# Fitting a minibinder to a charged loop on AGAP013228-PA

How does a small protein grip a surface made largely of charges and bare backbone? This site on AGAP013228-PA, from the gambiae species complex, offers a glycine-rich loop flanked by lysines, an arginine and glutamates. Water already suits such groups, so a binder must replace the hydrogen bonds it displaces.

The target sequence, possibly one domain of the protein: MSIATYEEVLDLPNHPEKLLIDVRNPDELADTGKIPTSINIPLPQLEEGLKLDDEAFKAKFGRDKPSTSTEVIFHCKMGGRAQKATDLASSLGFTNARNYKGSWTEWAEKQGK

The 63-residue starting binder: PYYYYNMSYYERQLLYEYYWWQQNGGRAMPPGVRSPADLEDMLIAAELLLEEIEREERRRRQQ

Predicted starting complex, target first:
Amino acid sequence: MSIATYEEVLDLPNHPEKLLIDVRNPDELADTGKIPTSINIPLPQLEEGLKLDDEAFKAKFGRDKPSTSTEVIFHCKMGGRAQKATDLASSLGFTNARNYKGSWTEWAEKQGK
Amino acid sequence: PYYYYNMSYYERQLLYEYYWWQQNGGRAMPPGVRSPADLEDMLIAAELLLEEIEREERRRRQQ
């Protein structure tokens, strides 16, 4: 399944083998905060970021680079940019790329923000 | 219709913003959209949701 749910994203702290990537611009995160466990790779930088070798990725983003089999979940504000990110990652060989379609809009609502 | 009744808060908000935008001829930002990047995000998401609604309605008609 290529769509991730709120419940799956909420459970991510229990799944360190999975990776959540927020593809919003950094000023959006400064304004709203972030979903726990996520790293930020703005969509315009995503392809370049995913092509980094393991050492460079870790140095830039603070997390181990995902393998192409890693479950990588993308989110944004409303799900549109995250769908682009999911499609891009799939084209680069990430066979378990997923879209948290509800994104920040759903997360904020369910978290009472 | 059945799909509308069962829509989540997220889905209702998304379609509200999309309809608002269409009703204004694409000339003004919807209330929850603050930038061109937000607008693109909303439009892609809304089109995906509408495609899913259409698939579900087609599936029900074939039963």

All structures and binding effects here are a model's plausible estimates, computed rather than measured. Each candidate is compared with the baseline, the best design so far.

## Helix 2 and the edges of the site

What happens with Y9A/E40Q/M42Y? The binder's Tyr9 rests on target Glu109, Glu40 forms a salt bridge with target Lys84, and Met42 lies against target Met78. This candidate scores far below the starting design, and no reliable complex emerges. It removes a ring and a charge while adding bulk elsewhere, and any of these could be responsible.

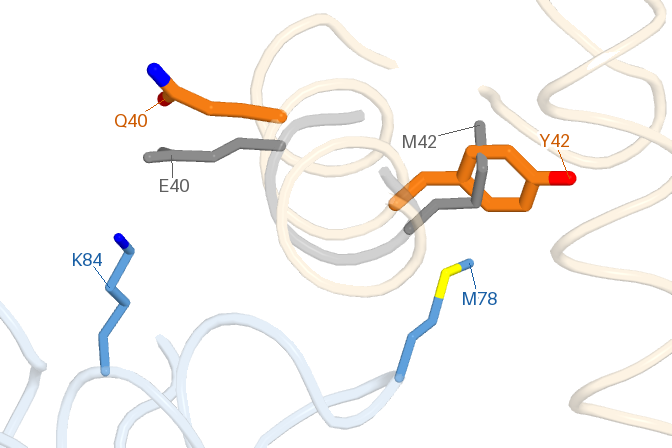
M42Y and E40Q beside target Met78 and Lys84, with old side chains gray, new ones orange and target residues blue. Throughout, dashed lines are the polar contacts of just the one model drawn; some don't hold up in repeat predictions, and the text doesn't count them.

What about S8P/E11Q/Q23A, at three positions with no consistent target contact? The candidate is predicted to bind more tightly and becomes the baseline. Pro8 only grazes target Glu109, and the other two still touch nothing steadily. However, binder Tyr10 leaves target Met78, packs and hydrogen-bonds with target Glu106, and bonds to Glu109 through its backbone, while Tyr9 loses its packing there. Proline may stiffen the approach to helix 2, but no single mutation can take the credit.

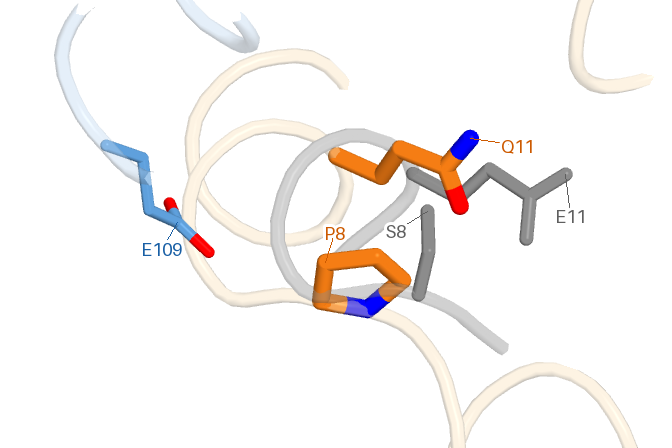
S8P and E11Q, with target Glu109.

## Facing the target's Lys77–Arg81 loop

How does W20Y/D41E fare? Binder Trp20 has no steady target contact, whereas Asp41 hydrogen-bonds to the backbone of target Lys77, Met78, Gly79 and Gly80 and pairs with Arg81. The mutations are predicted to weaken binding greatly, leaving the placement uncertain. Glutamate keeps the charge, but its extra carbon may push the carboxylate out of register with the loop's amides. Trp20 could also matter to the binder's fold.

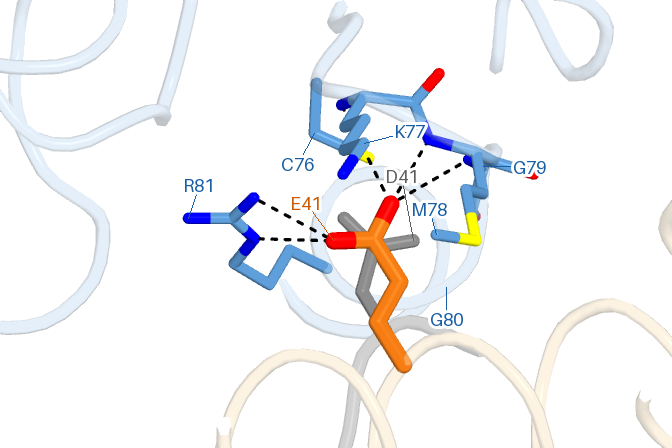
D41E with the target loop from Cys76 to Arg81.

And D38G/I44M? Binder Asp38 forms salt bridges with target Lys77 and Arg81, though it sits near the like-charged Glu28; Ile44 packs against target Gly80 and Lys84. The candidate falls far below the baseline, without a trustworthy pose. Glycine may loosen helix 3, and flexible methionine may fit less snugly than branched isoleucine.

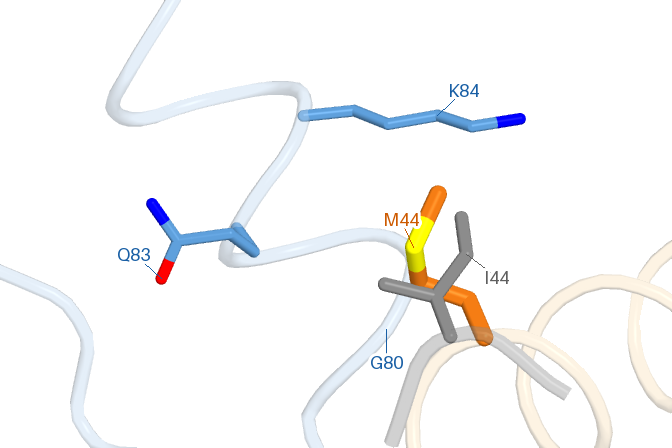
I44M near target Gly80, Gln83 and Lys84.

Suppose D38Y/D41L replaces both aspartates that engage target Lys77 and Arg81? Binding is predicted to be much weaker, and no dependable complex forms. Leucine cannot accept hydrogen bonds through its side chain, so it would probably cover the loop's amides without satisfying them. The share due to Tyr38 is unknown.

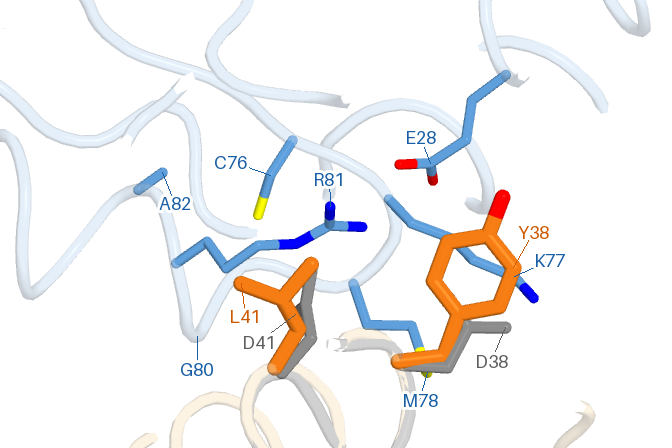
D41L and D38Y overlaid on the baseline pose, near target Glu28, Lys77, Met78 and Arg81.

## Tyr10 and the charged rim

What does Y10K/G32W/I44K do? Binder Tyr10 lies across target Gly102, Thr105, Glu106 and Glu109, Gly32 brushes target Lys77, and Ile44 covers Gly80 and Lys84. The candidate scores far lower and cannot be placed with confidence. Lysine might seem suited to those glutamates, but it lacks tyrosine's flat face. Lys44 may also repel target Lys84, and Trp32 may strain the binder's loop.

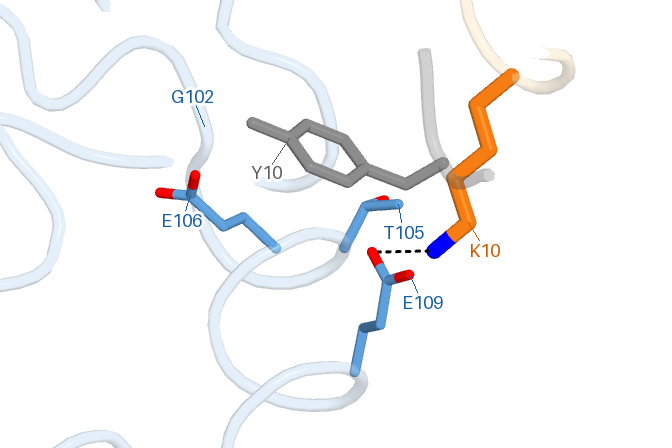
Y10K with target Gly102, Thr105, Glu106 and Glu109.

How about Y10H/I44R/A45S, which alters the same tyrosine and isoleucine, plus the alanine lying against target Met78 and Gly79? Predicted binding is far weaker, with no settled arrangement. Histidine probably cannot match tyrosine's reach, while arginine and serine bring polar groups to closely packed positions. Their effects cannot be separated.

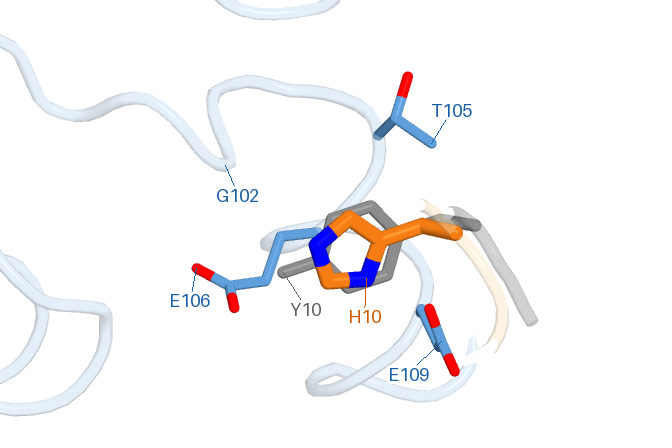
Y10H beside target Gly102, Thr105, Glu106 and Glu109.

Where does D38S/E52A land? Binder Asp38 pairs with target Lys77 and Arg81, and Glu52 just reaches target Lys101. It lands far below the baseline in score, with an unreliable pose. Serine offers neither a charge nor much packing surface, and Glu52 may contribute more than its faint contact suggests.

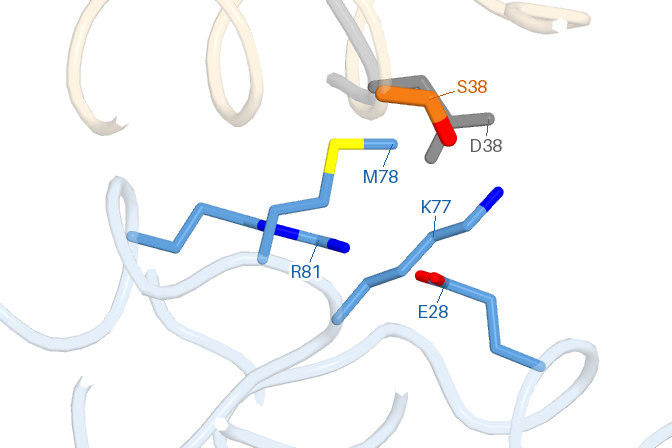
D38S among target Glu28, Lys77, Met78 and Arg81.

What follows from L14K/D38E, changing a leucine that skims target Met78 and that same salt-bridging aspartate? The candidate scores about level with the baseline, which stays in place. Lys14 packs on Met78 and hydrogen-bonds to its backbone. Glu38 packs and pairs with Lys77, but loses Arg81 and remains near Glu28. Elsewhere, binder Gly32 bonds to target Lys77, Arg34 pairs with target Asp31, and Asp41 touches target Cys76. Extra contacts need not yield a predicted gain, perhaps because their cost in lost water and flexibility offsets them.

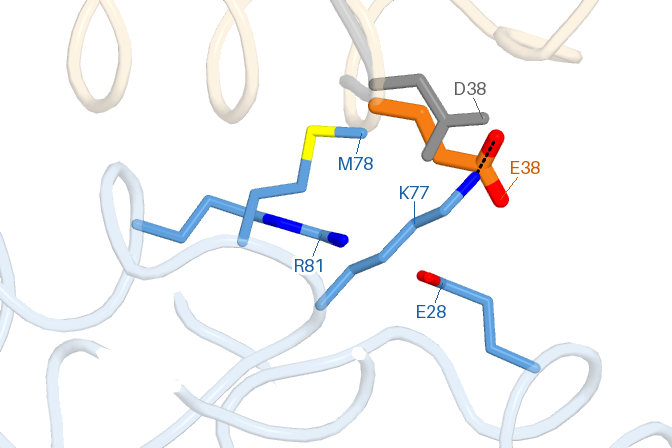
D38E with target Glu28, Lys77, Met78 and Arg81.

What should we expect of Y9R/Y10L? Binder Tyr9 hardly touches target Glu109, while Tyr10 packs along that target helix and bonds to Glu106 and Glu109. The pair is predicted to weaken binding sharply. Arg9 does make a salt bridge with Glu109, and binder Asp41 adds contacts with target Cys76 and the Arg81 backbone. Leu10, though, keeps only packing against Thr105 and Glu106. An exposed salt bridge seems poor compensation for tyrosine's ring and hydrogen bonds.

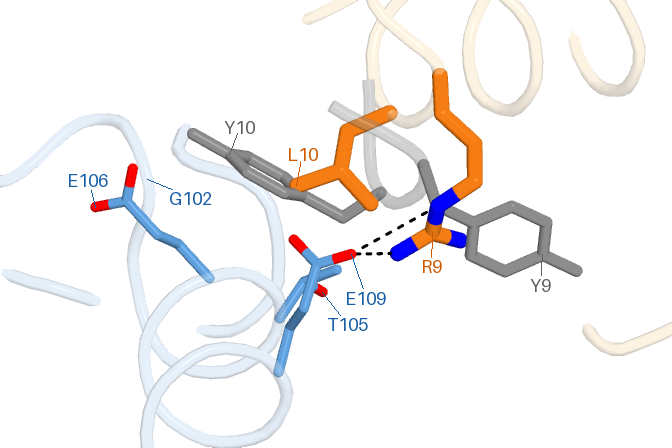
Y10L and Y9R near target Gly102, Thr105, Glu106 and Glu109.

## Along helix 3

Consider P8S/A23Q/I44Q: what is its effect? Binder Pro8 grazes target Glu109, Ala23 has no steady partner, and Ile44 sits on target Gly80 and Lys84. The candidate scores far below the baseline and lacks a credible pose. Two mutations restore residues of the starting design, which did form a modelled complex, so suspicion falls on polar Gln44 at a hydrophobic contact.

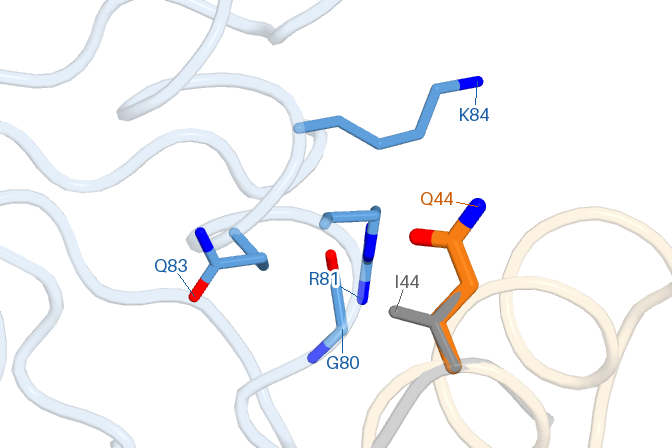
I44Q superimposed on the baseline pose, with target Gly80, Arg81, Gln83 and Lys84.

What comes of G32P/E52Y, where the old residues only brush target Lys77 and Lys101, respectively? It is predicted to bind much more weakly, with no clear placement. Such light contacts do not explain the drop. Proline might distort the binder's loop, and tyrosine removes a charge complementary to Lys101.

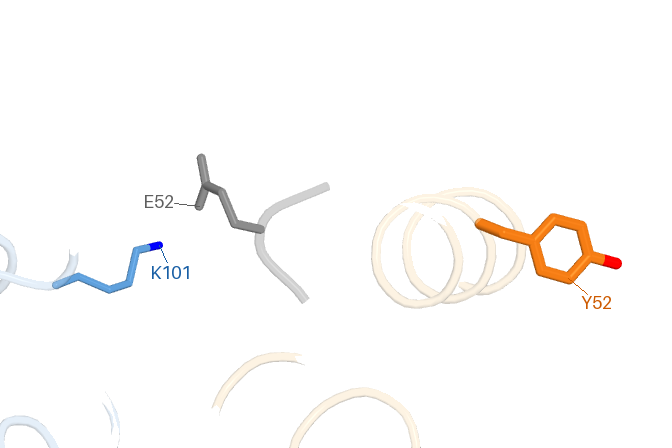
E52Y laid onto the baseline pose beside target Lys101.

How does the site respond to E40D/D41S/M42Q? These binder residues pair with target Lys84, bond to the loop backbone and pack on Met78, respectively. The score drops far below the baseline, and the complex is uncertain. Serine's neutral hydroxyl is unlikely to replace a carboxylate among several amides, though shortening Glu40 and making position 42 polar may also hurt.

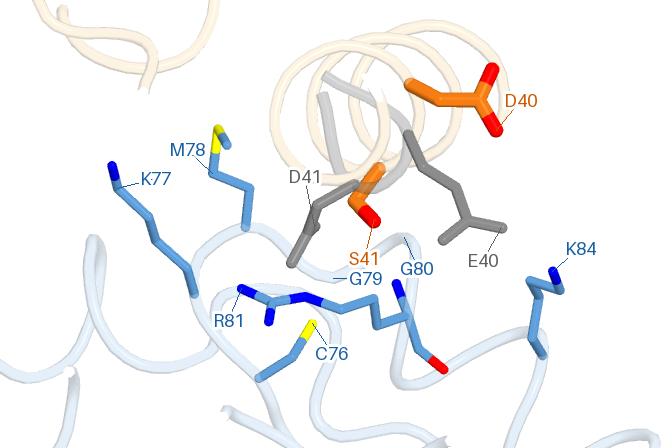
D41S and E40D on the baseline pose, with target Cys76 through Arg81 and Lys84.

Now take D41A/A45W/L48V: how does it compare? Binder Asp41 holds the target loop, Ala45 meets Met78 and Gly79, and Leu48 lies against target Gln83 and Lys101. Much weaker binding is predicted, and no firm pose results. Alanine gives up the carboxylate, tryptophan probably crowds the loop, and valine shortens a packing side chain.

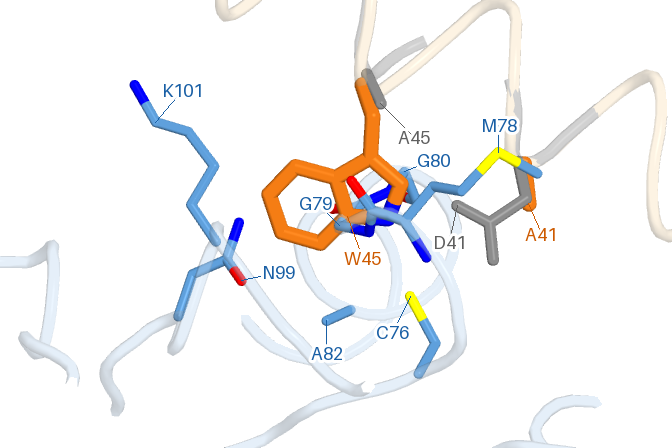
D41A and A45W overlaid on the baseline pose, near target Met78, Gly79, Gly80 and Lys101.

What of M42Y/A45E, at two positions that both pack on target Met78? This candidate scores far lower, again without a reliable complex. Glutamate may be too large and charged for the close approach to Gly79. Tyr42 has now appeared in two unsuccessful candidates, but never alone.

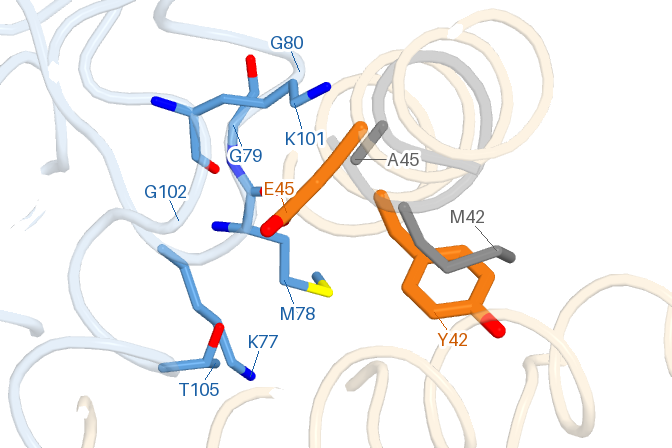
A45E and M42Y placed on the baseline pose, with target Met78, Gly79 and Lys101.

Does P8A/L48V change the picture? Binder Pro8 skims target Glu109, and Leu48 spans target Gln83 and Lys101. These mutations are predicted to weaken binding greatly, and the pose is doubtful. Valine has less reach and suits helices less well than leucine, although losing proline's rigidity may contribute.

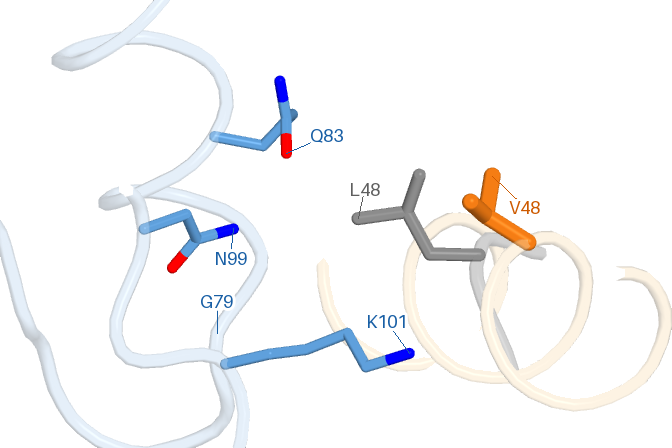
L48V on the baseline pose, among target Gly79, Gln83, Asn99 and Lys101.

And D41P/L48R/E52D, replacing the loop-binding aspartate and the leucine and glutamate that meet target Lys101? The candidate scores far beneath the baseline, with no convincing placement. Proline removes the carboxylate and probably disrupts helix 3, while arginine could repel Lys101.

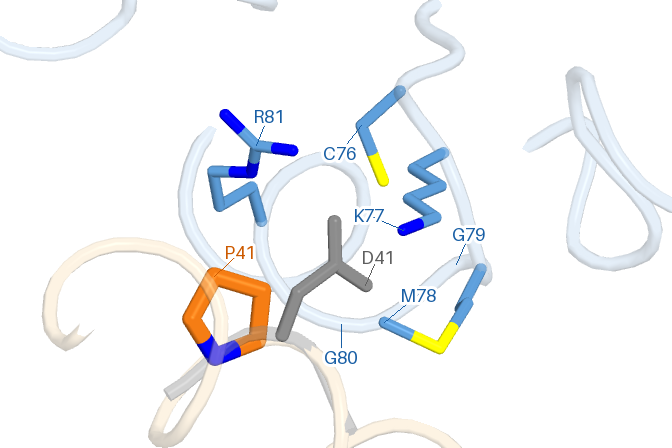
D41P superimposed on the baseline pose, with target Cys76 through Arg81.

## Beside target Lys77 and Gly79

What does D38L/E51R bring? Binder Asp38 pairs with target Lys77 and Arg81 while lying near Glu28, and Glu51 has no steady target contact. The mutations are predicted to strengthen binding, and this becomes the baseline. Leu38 packs against Lys77, Arg51 makes no steady contact, and binder Tyr9 gains a backbone hydrogen bond to target Glu109. Leucine may trade the salt bridges for packing on lysine's hydrocarbon stem and relief from Glu28. Removing the charge is no guarantee, since the glycine, serine and tyrosine candidates all scored poorly, each with another mutation. Arg51 may also help indirectly.

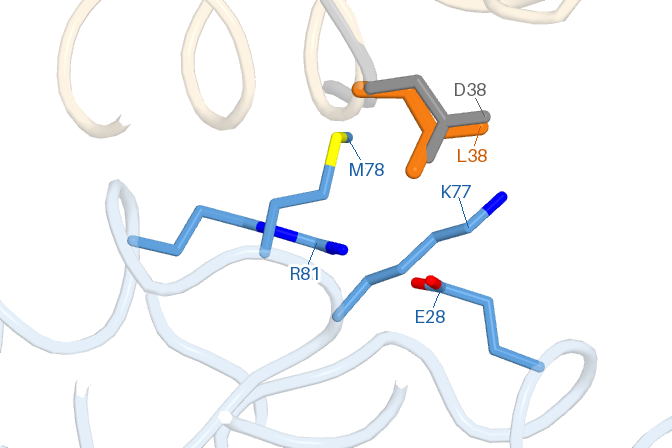
D38L with target Glu28, Lys77, Met78 and Arg81.

What happens with L38D/A45H, when Leu38 rests on target Lys77 and Ala45 on target Met78 and Gly79? The candidate is predicted to bind far more weakly and has no dependable pose. Earlier baselines accommodated Asp38, so crowding by His45 is the likelier cause, though it is not isolated.

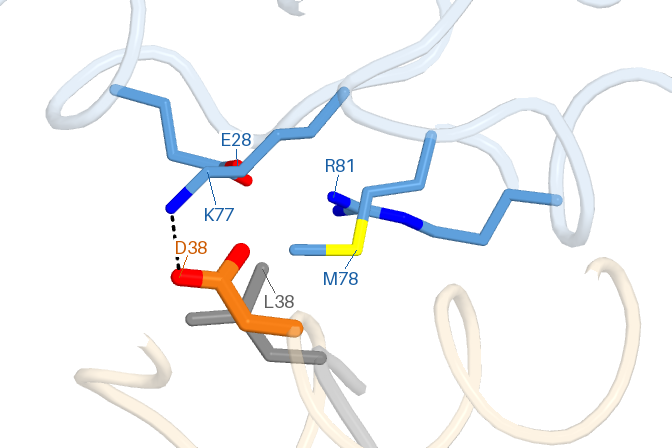
L38D near target Glu28, Lys77, Met78 and Arg81.

## What this target wants

The best design carries S8P/E11Q/Q23A/D38L/E51R. It scores far above the start, and its interface is predicted with confidence.

Its sequence: PYYYYNMPYYQRQLLYEYYWWQANGGRAMPPGVRSPALLEDMLIAAELLLREIEREERRRRQQ

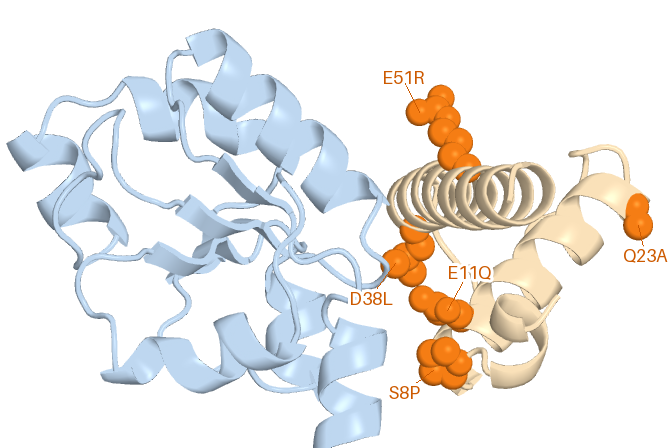
The final complex, with the target pale blue, the binder pale orange and side chains that differ from the start as orange spheres.

The predictions favor a short carboxylate at binder position 41, bonding to the backbone of target Lys77 through Gly80 and pairing with Arg81. Around it they favor close hydrophobic packing: Met42 on target Met78, small Ala45 against Gly79, Ile44 over Gly80 and Lys84, and Leu48 between Gln83 and Lys101. At the rim, binder Glu40 and Glu52 complement target Lys84 and Lys101, while Leu38 can pack on Lys77 without placing a charge near Glu28. On helix 2, Tyr10 supplies a ring and hydrogen bonds to the target's Thr105–Glu109 patch, with Pro8 possibly steadying it.

The predictions disfavor replacing Asp41 or Tyr10, enlarging Ala45, putting polar or flexible side chains at 44, and shortening Leu48. Every candidate combined mutations, so these preferences remain inferences about individual positions.